A methionine on a strand of a bacterial methyltransferase domain protein lay at the heart of this binding site, flanked by loops and helices and touched by both CDR1 and CDR3 of a nanobody. All structures and binding outcomes described here came from computation, not experiment.

Target sequence: MPATPILSDTFDAILCIHVLEHIQEDRKAIHELYRILKPGGWAGISVPIRLDQKTYEDPSITLPEERERAFGETVHVRYYGYDLVDRLSEAGFHVQMYPGKEVDELSRQKYGLRDDENIFYCTKC

Starting nanobody, the first parent sequence: DVQLVESGGGLVQPGGSLRLSCAASESIADINFMAWYRQGPGEQRELVAVIENDGKKTYADSVKGRFTISRDNAKNMVYLLMSNLRPEDTAVYYCNRLTNEPWGQGTQVTVSS

Folding the sequences together gives this model.
Amino acid sequence: MPATPILSDTFDAILCIHVLEHIQEDRKAIHELYRILKPGGWAGISVPIRLDQKTYEDPSITLPEERERAFGETVHVRYYGYDLVDRLSEAGFHVQMYPGKEVDELSRQKYGLRDDENIFYCTKC
Amino acid sequence: DVQLVESGGGLVQPGGSLRLSCAASESIADINFMAWYRQGPGEQRELVAVIENDGKKTYADSVKGRFTISRDNAKNMVYLLMSNLRPEDTAVYYCNRLTNEPWGQGTQVTVSS
């Protein structure tokens, strides 16, 4: 996977909404989010998630119908579980989960968040 | 800043019951997610149950039908009622608000004949 040209400590805030579940090497993507944020910056992350299980992923599942059965959508490569907090923490983030309804309405409409979706608020110290 | 203190653990026989308590240092009325985790000997910490302010409850498959999470926002308390306990429920139980830190001391539950 090619390295991003973005310098470290560049952004005050990043929104990463419905992205990570499409990326095979999501830990690398999360580490990149951490790297490009300024100290004191934050990332808002939302993905389809089920809190009663750990993340399920299987790279051998590539067919759309198999992905839908395994991950809930034909183009997803995993179904996140409660351990997403741990994946985010591994990159260095402090992580707090908020219900999507606590996000302002303009942001919800702009980024396609439903009221019942959750946001991981991830801060870089 | 919210400190969470777990209590109520103990030694019980298989099939027994316990109620765990989690006392918060601040109001939990505005904290949507309150959760219980557990960590057995040599195991990684795992989620057991989550309760949201609107009353929605989520349970790990291993405890569904046996454990009940509840919250009392007026008392700043979260509870875990554990019934029909099994040896595999032996663990240190932690209360958390779905963050990677901080973690309290936990409360030990031991299910043994």
């Amino acid at each position: 996977m090619p390295a991003t040209p973005i310098l470290s400590d560049t952004f005050d805030a990043i929104l990463c909404i419905h992205v990570l579940e499409h990326i095979q090497e999501d830990r690398k993507a999360i580490h990149e989010l951490y790297r490009i944020l300024k100290p004191g910056g934050w990332a808002g992350i939302s993905v389809p998630i089920r809190l009663d299980q750990k993340t399920y992923e299987d790279p051998s599942i590539t067919l759309p119908e198999e992905r839908e059965r395994a991950f809930g959508e034909t183009v997803h490569v995993r179904y996140y579980g409660y351990d997403l907090v741990d994946r985010l923490s591994e990159a260095g983030f402090h992580v707090q989960m908020y219900p999507g309804k606590e996000v302002d309405e303009l942001s919800r409409q702009k980024y396609g968040l439903r009221d019942d979706e959750n946001i991981f608020y991830c801060t870089k110290c | 800043d919210v400190q969470l203190v777990e209590s109520g653990g103990g030694l019980v026989q298989p099939g027994g019951s316990l109620r765990l308590s989690c006392a918060a240092s601040e109001s939990i009325a505005d904290i949507n997610f309150m959760a219980w985790y557990r960590q057995g000997p040599g195991e990684q910490r795992e989620l057991v149950a989550v309760i949201e302010n609107d009353g929605k409850k989520t349970y790990a498959d291993s405890v569904k039908g046996r454990f009940t999470i509840s919250r009392d926002n007026a008392k700043n308390m979260v509870y875990l009622l554990m019934s029909n306990l099994r040896p595999e429920d032996t663990a240190v139980y932690y209360c958390n608000r779905l963050t990677n830190e901080p973690w309290g001391q936990g409360t030990q539950v031991t299910v043994s004949s």

Numbering ran sequentially along each chain, not by an antibody scheme. The binder's CDR3 followed the target strand around that methionine, Met97, while CDR1 reached target Pro99. CDR2 and the framework met target Leu51, Asp52 and Tyr82. Every swap below was made in the binder.

The first variant, N100Y with E101Y, gave a large predicted loss. In CDR3, Asn100 had rested on target Ser89 and hydrogen-bonded to the backbone of target Phe93 and Val95, while Glu101 only grazed target His94. The variant could not be placed reliably, but tyrosine probably could not reproduce the bonds of a compact amide.

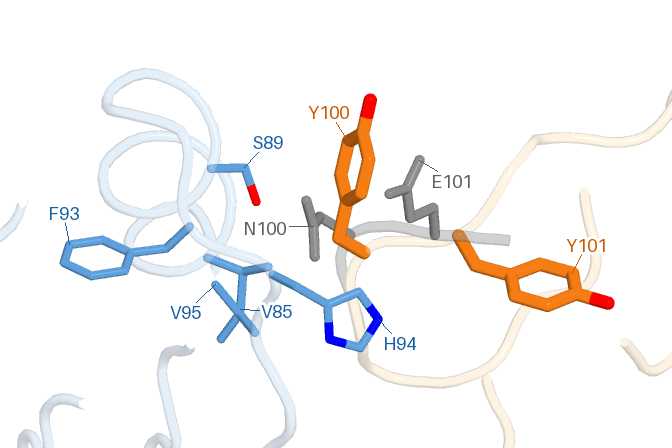
N100Y and E101Y near target Ser89, Phe93, His94 and Val95, with old side chains gray, new ones orange and target residues blue. The close-ups each come from a single predicted structure, whose polar contacts are dashed; the discussion ignores those that don't recur across predictions.

F33S with T58K also brought a large predicted loss. Phe33 in CDR1 had covered target Met97, Tyr98 and Pro99, and Thr58 in CDR2 had leaned on target Leu51 and Asp52. No dependable pose emerged, although serine would offer little of the ring's nonpolar surface.

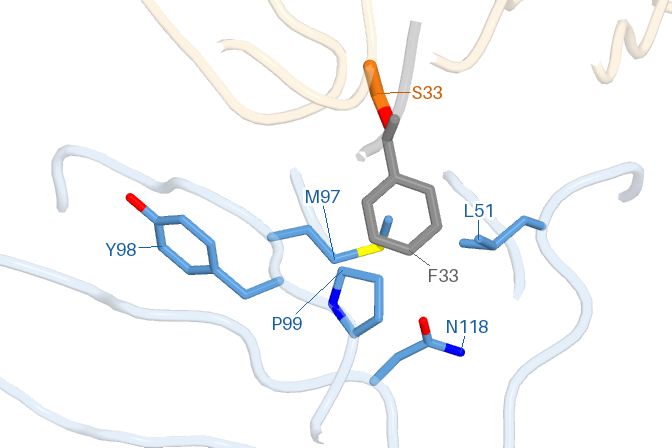
F33S beside target Met97, Tyr98 and Pro99.

Pairing N32I with T99K led to a steep predicted loss. The binder's Asn32, in CDR1, had touched target Pro99, and its Thr99, in CDR3, had touched target Gln96. With the binding position now uncertain, the contacts offered no explanation.

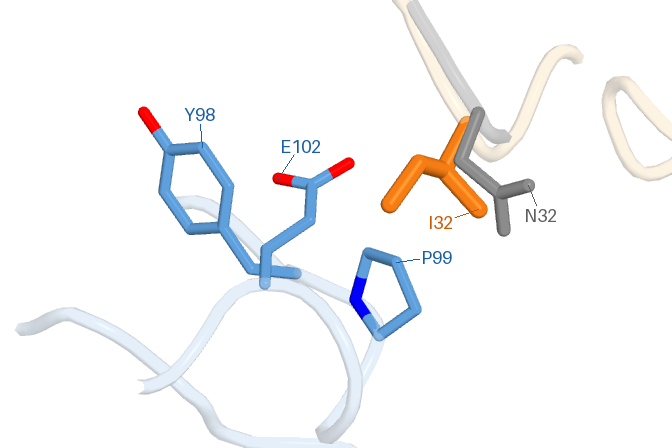
N32I, overlaid on the parent's pose, near target Tyr98, Pro99 and Glu102.

F33L and L98Y together produced a clear predicted loss, though a milder one. The binder's Phe33 and its CDR3 residue Leu98 had both pressed against target Met97. No convincing complex formed, perhaps because moving the aromatic ring between these positions spoiled the fit around the methionine.

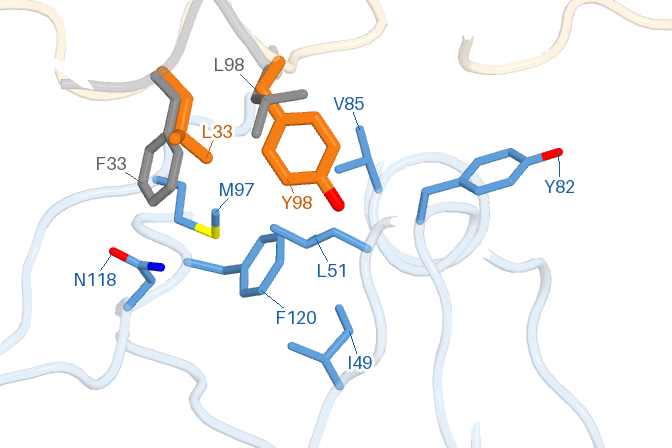
F33L and L98Y around target Leu51, Val85 and Met97.

For T58V with N100S, the predicted loss was large. Valine kept the shape of Thr58, which had met target Leu51 and Asp52, but lacked its hydroxyl. Serine may have been too short for Asn100's bonds to the target backbone. The model settled on no pose that could test either idea.

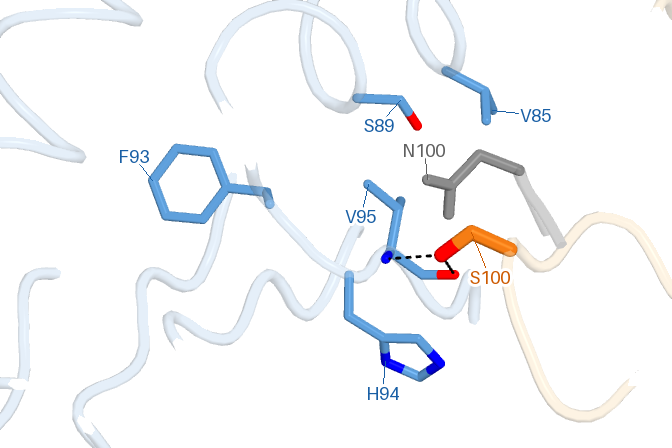
N100S near target Ser89, Phe93 and Val95.

T99Y with N100A resulted in a heavy predicted loss. A bulky ring replaced the threonine beside target Gln96, and alanine removed the amide that had bonded to target Phe93 and Val95. Either could have contributed to the unreliable placement.

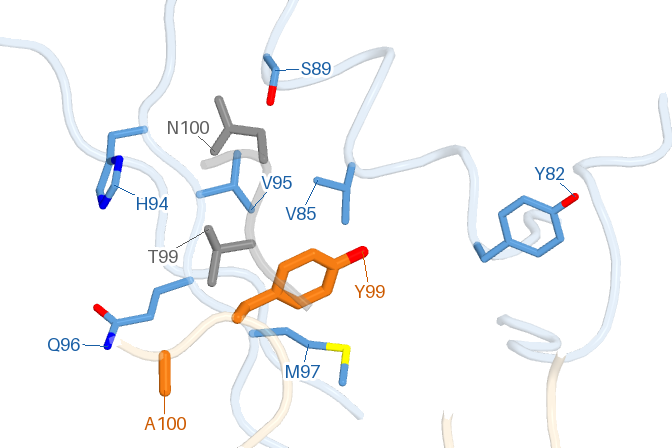
T99Y and N100A along target Ser89, Val95 and Gln96.

A large predicted loss followed R97V with N100Y. Arg97 in CDR3 had hydrogen-bonded to target Gln96 through its own backbone, which valine could in principle also do. However, Asn100's side-chain bonds to the target strand were again forfeited, and the pose was unresolved.

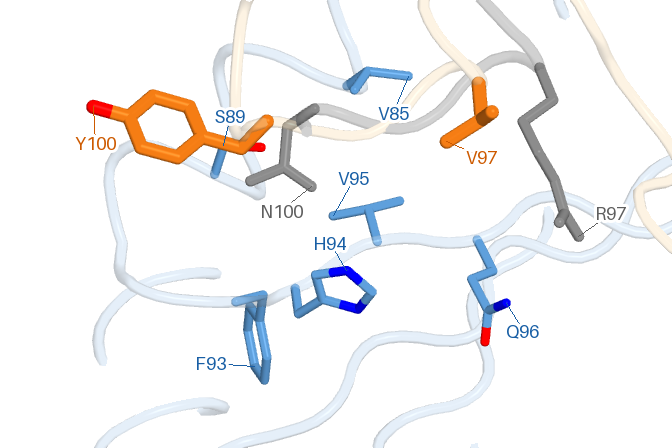
R97V and N100Y near target Phe93, Val95 and Gln96.

Y59I with L98I delivered a large predicted gain and became the parent sequence. Position 59 in CDR2 only brushed target Asp52, before and after. Ile98 kept leucine's packing on target Met97 and added hydrogen bonds from its backbone to target Gln96 and the Met97 backbone. Isoleucine branches close to the main chain and favors extended conformations, so it may have helped CDR3 pair with the strand, although neither swap was tested alone.

Elsewhere, binder Asn100 gained packing on target His94 and a main-chain bond with target Val95. Binder Asp61 formed a main-chain bond with target Asp52, while binder Leu47 lost its backbone bond to target Tyr82.

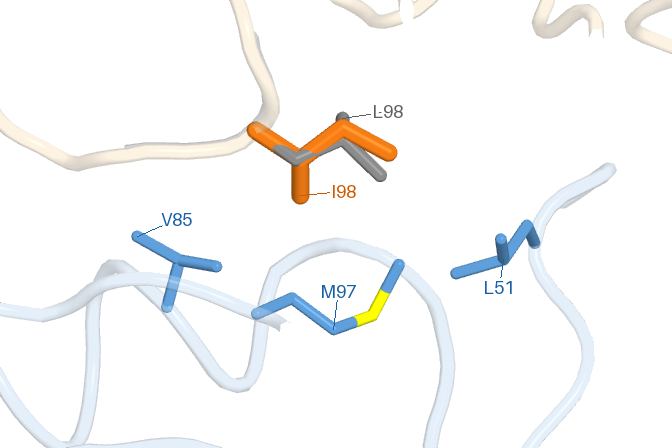
L98I among target Leu51, Val85 and Met97.

On this parent, F33Y with E101F gave a large predicted loss. Tyr33 still covered target Met97, Tyr98 and Pro99, and hydrogen-bonded to target Asn118, where Phe33 had been packing. Phe101 stayed against target His94 but lacked the backbone bond Glu101 now made there. Binder Asn100 gained a bond to target Ser89, while Ile98 lost its bond to target Gln96. The new bonds apparently did not offset a looser hold on the strand.

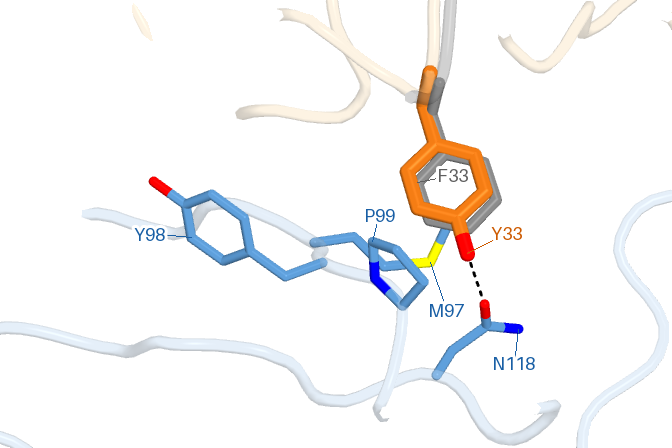
F33Y beside target Met97, Tyr98, Pro99 and Asn118.

Combining R97V and N100R caused a severe predicted loss. Arg97 had packed against target Gln96 as well as bonding to it, and Asn100 had nestled among target Ser89, His94 and Val95. No trustworthy pose was found. Arginine can donate hydrogen bonds, but was probably too long to stand in for asparagine.

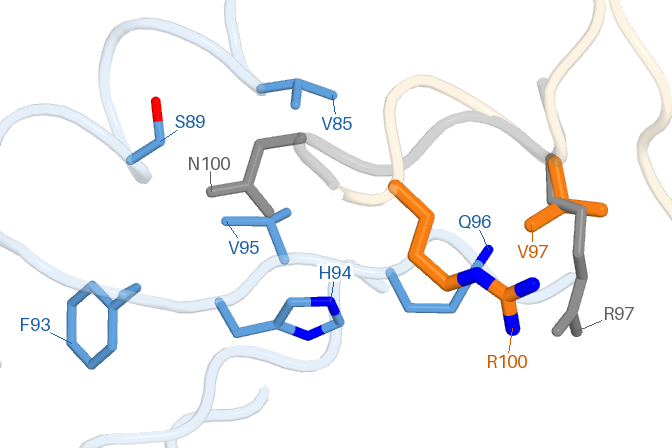
R97V and N100R, overlaid on the parent's pose, near target Ser89, Val95 and Gln96.

The predicted loss from T99Y with N100W was also large. In this parent, Thr99 hydrogen-bonded to target His94 and the backbone of target Val95, next to Asn100's bonds. Large rings plausibly disrupted this close polar fit, and the binder found no well-defined position.

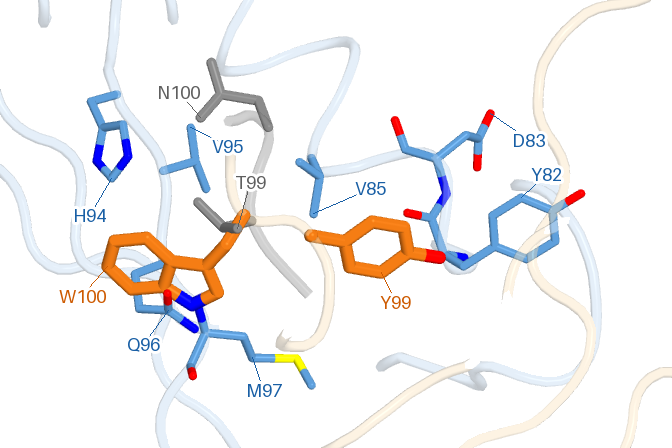
T99Y and N100W, overlaid on the parent's pose, along target His94, Val95 and Gln96.

F33G with N100R came out as a major predicted loss. Glycine removed the ring covering target Met97 through Pro99, and arginine displaced the amide at target Phe93 and Val95. With both ends of the strand affected and no clear pose, the effects could not be separated.

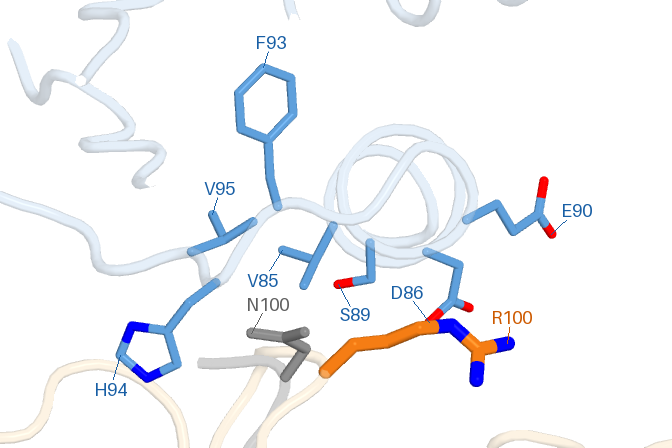
N100R near target Ser89, Phe93 and Val95.

F33Y with T58I yielded a large predicted loss. The swaps added a hydroxyl to the ring by target Asn118 and put a larger, nonpolar group by target Leu51 and Asp52. Tyr33 had appeared in a defined complex earlier, so the uncertain placement here may have involved Ile58.

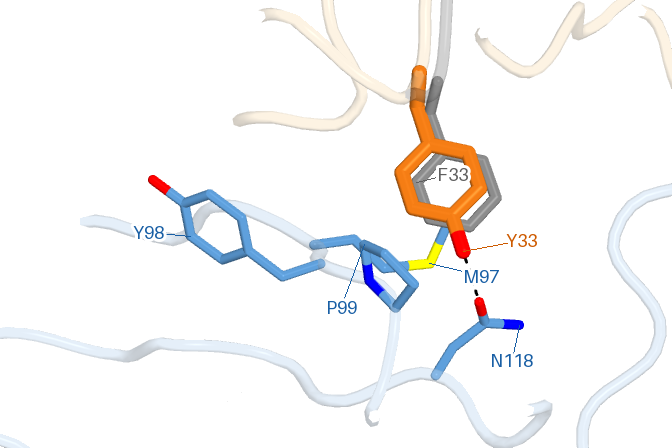
F33Y near target Met97, Pro99 and Asn118.

With R97T and E101Y, the outcome was a sharp predicted loss. Thr97 made no lasting contact where arginine had held target Gln96, and Tyr101 packed on target His94 without the backbone bond. Binder Phe33 also lost its packing on target Asn118, and Asn100 its main-chain bond with target Val95, suggesting a general loosening.

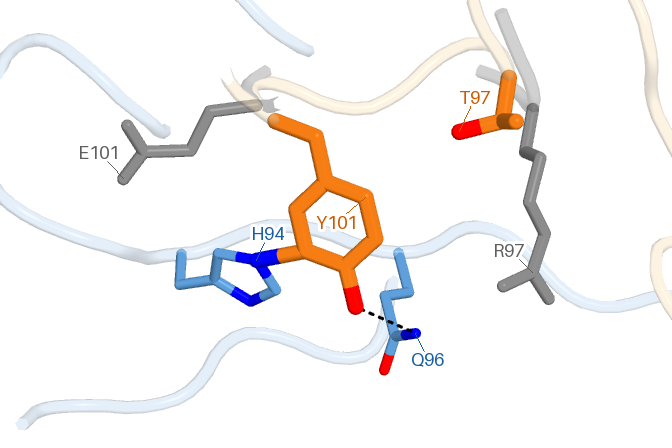
R97T and E101Y beside target His94 and Gln96.

T58V with I98L registered a large predicted loss. It removed the hydroxyl near target Asp52 and restored leucine where Ile98 had packed and bonded at target Met97. The lack of a reliable pose was consistent with a benefit from isoleucine, but the valine could also have been responsible.

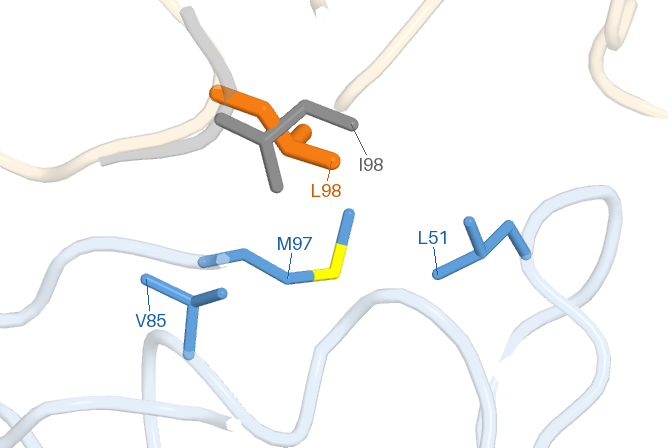
I98L among target Leu51, Val85 and Met97.

R97S with T99L likewise showed a large predicted loss. Serine offered less surface than arginine to target Gln96, and leucine had no hydroxyl to replace Thr99's bonds to target His94 and Val95. The binding position could not be established.

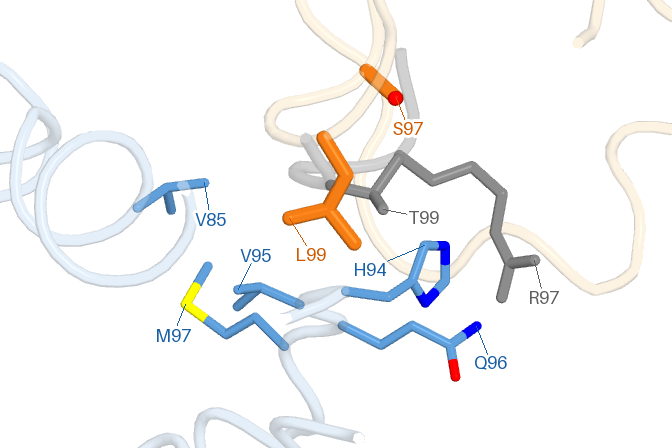
R97S and T99L along target His94, Val95 and Gln96.

N32H with E101R produced a clear predicted gain and was carried forward as the parent sequence. His32 packed on target Pro99 as asparagine had, and Arg101 retained both the packing and the backbone bond at target His94. Binder Asn100 added a hydrogen bond to target Ser89. That bond had also appeared with F33Y and E101F, so these contacts did not fully explain the gain, and neither swap could be credited alone.

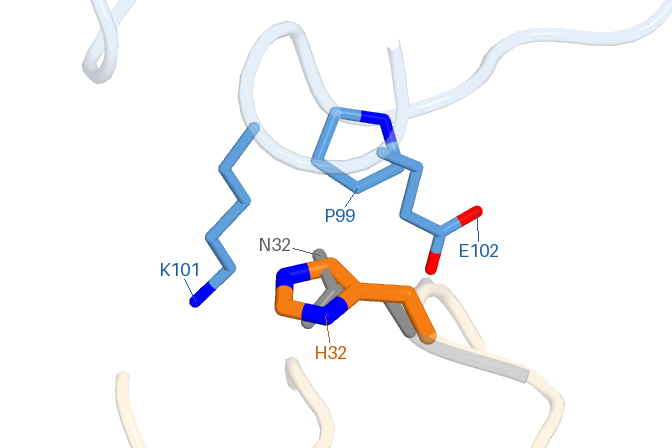
N32H near target Pro99, Lys101 and Glu102.

H32R with F33S then gave a large predicted loss. A long, charged chain replaced the histidine on target Pro99, and serine again stripped away the ring over target Met97 and Tyr98. No credible pose remained, possibly because CDR1 had lost much of its packing surface.

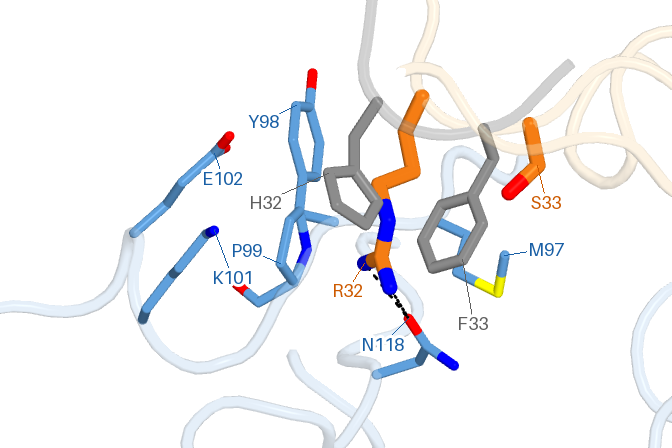
H32R and F33S near target Met97, Tyr98 and Pro99.

The best design overall carried N32H, Y59I, L98I and E101R, with a confidently modelled interface and a large predicted gain over the start.

Final sequence: DVQLVESGGGLVQPGGSLRLSCAASESIADIHFMAWYRQGPGEQRELVAVIENDGKKTIADSVKGRFTISRDNAKNMVYLLMSNLRPEDTAVYYCNRITNRPWGQGTQVTVSS

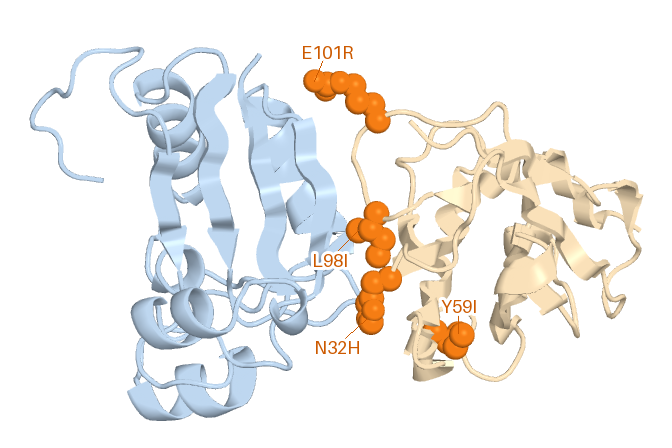
The final complex, with the target pale blue, the binder pale orange and side chains that differ from the start as orange spheres.

The predictions favored a binder whose CDR3 followed the target strand from His94 to Met97, largely through hydrogen bonds involving backbone atoms. On the binder, this meant long Arg97 beside target Gln96, branched, nonpolar Ile98 on target Met97, and small, polar Thr99 and Asn100 bonding around target Val95. Arg101 preserved the backbone bond to target His94.

In CDR1, the predictions favored the unsubstituted ring of Phe33 over target Met97, Tyr98, Pro99 and Asn118, with His32 alongside. At the other side of the site, the best design kept Thr58 against target Leu51 and Asp52, Lys64 in a salt bridge with that aspartate, and Glu46 and Leu47 on target Tyr82, though these framework residues were never varied.

Predicted losses accompanied aromatic rings anywhere from binder position 98 to 101, shorter side chains at 97, and every replacement tried for Phe33, Thr58, Thr99 or Asn100. Because swaps always came in pairs, these were patterns rather than isolated effects, but they favored a close fit to the strand over added bulk.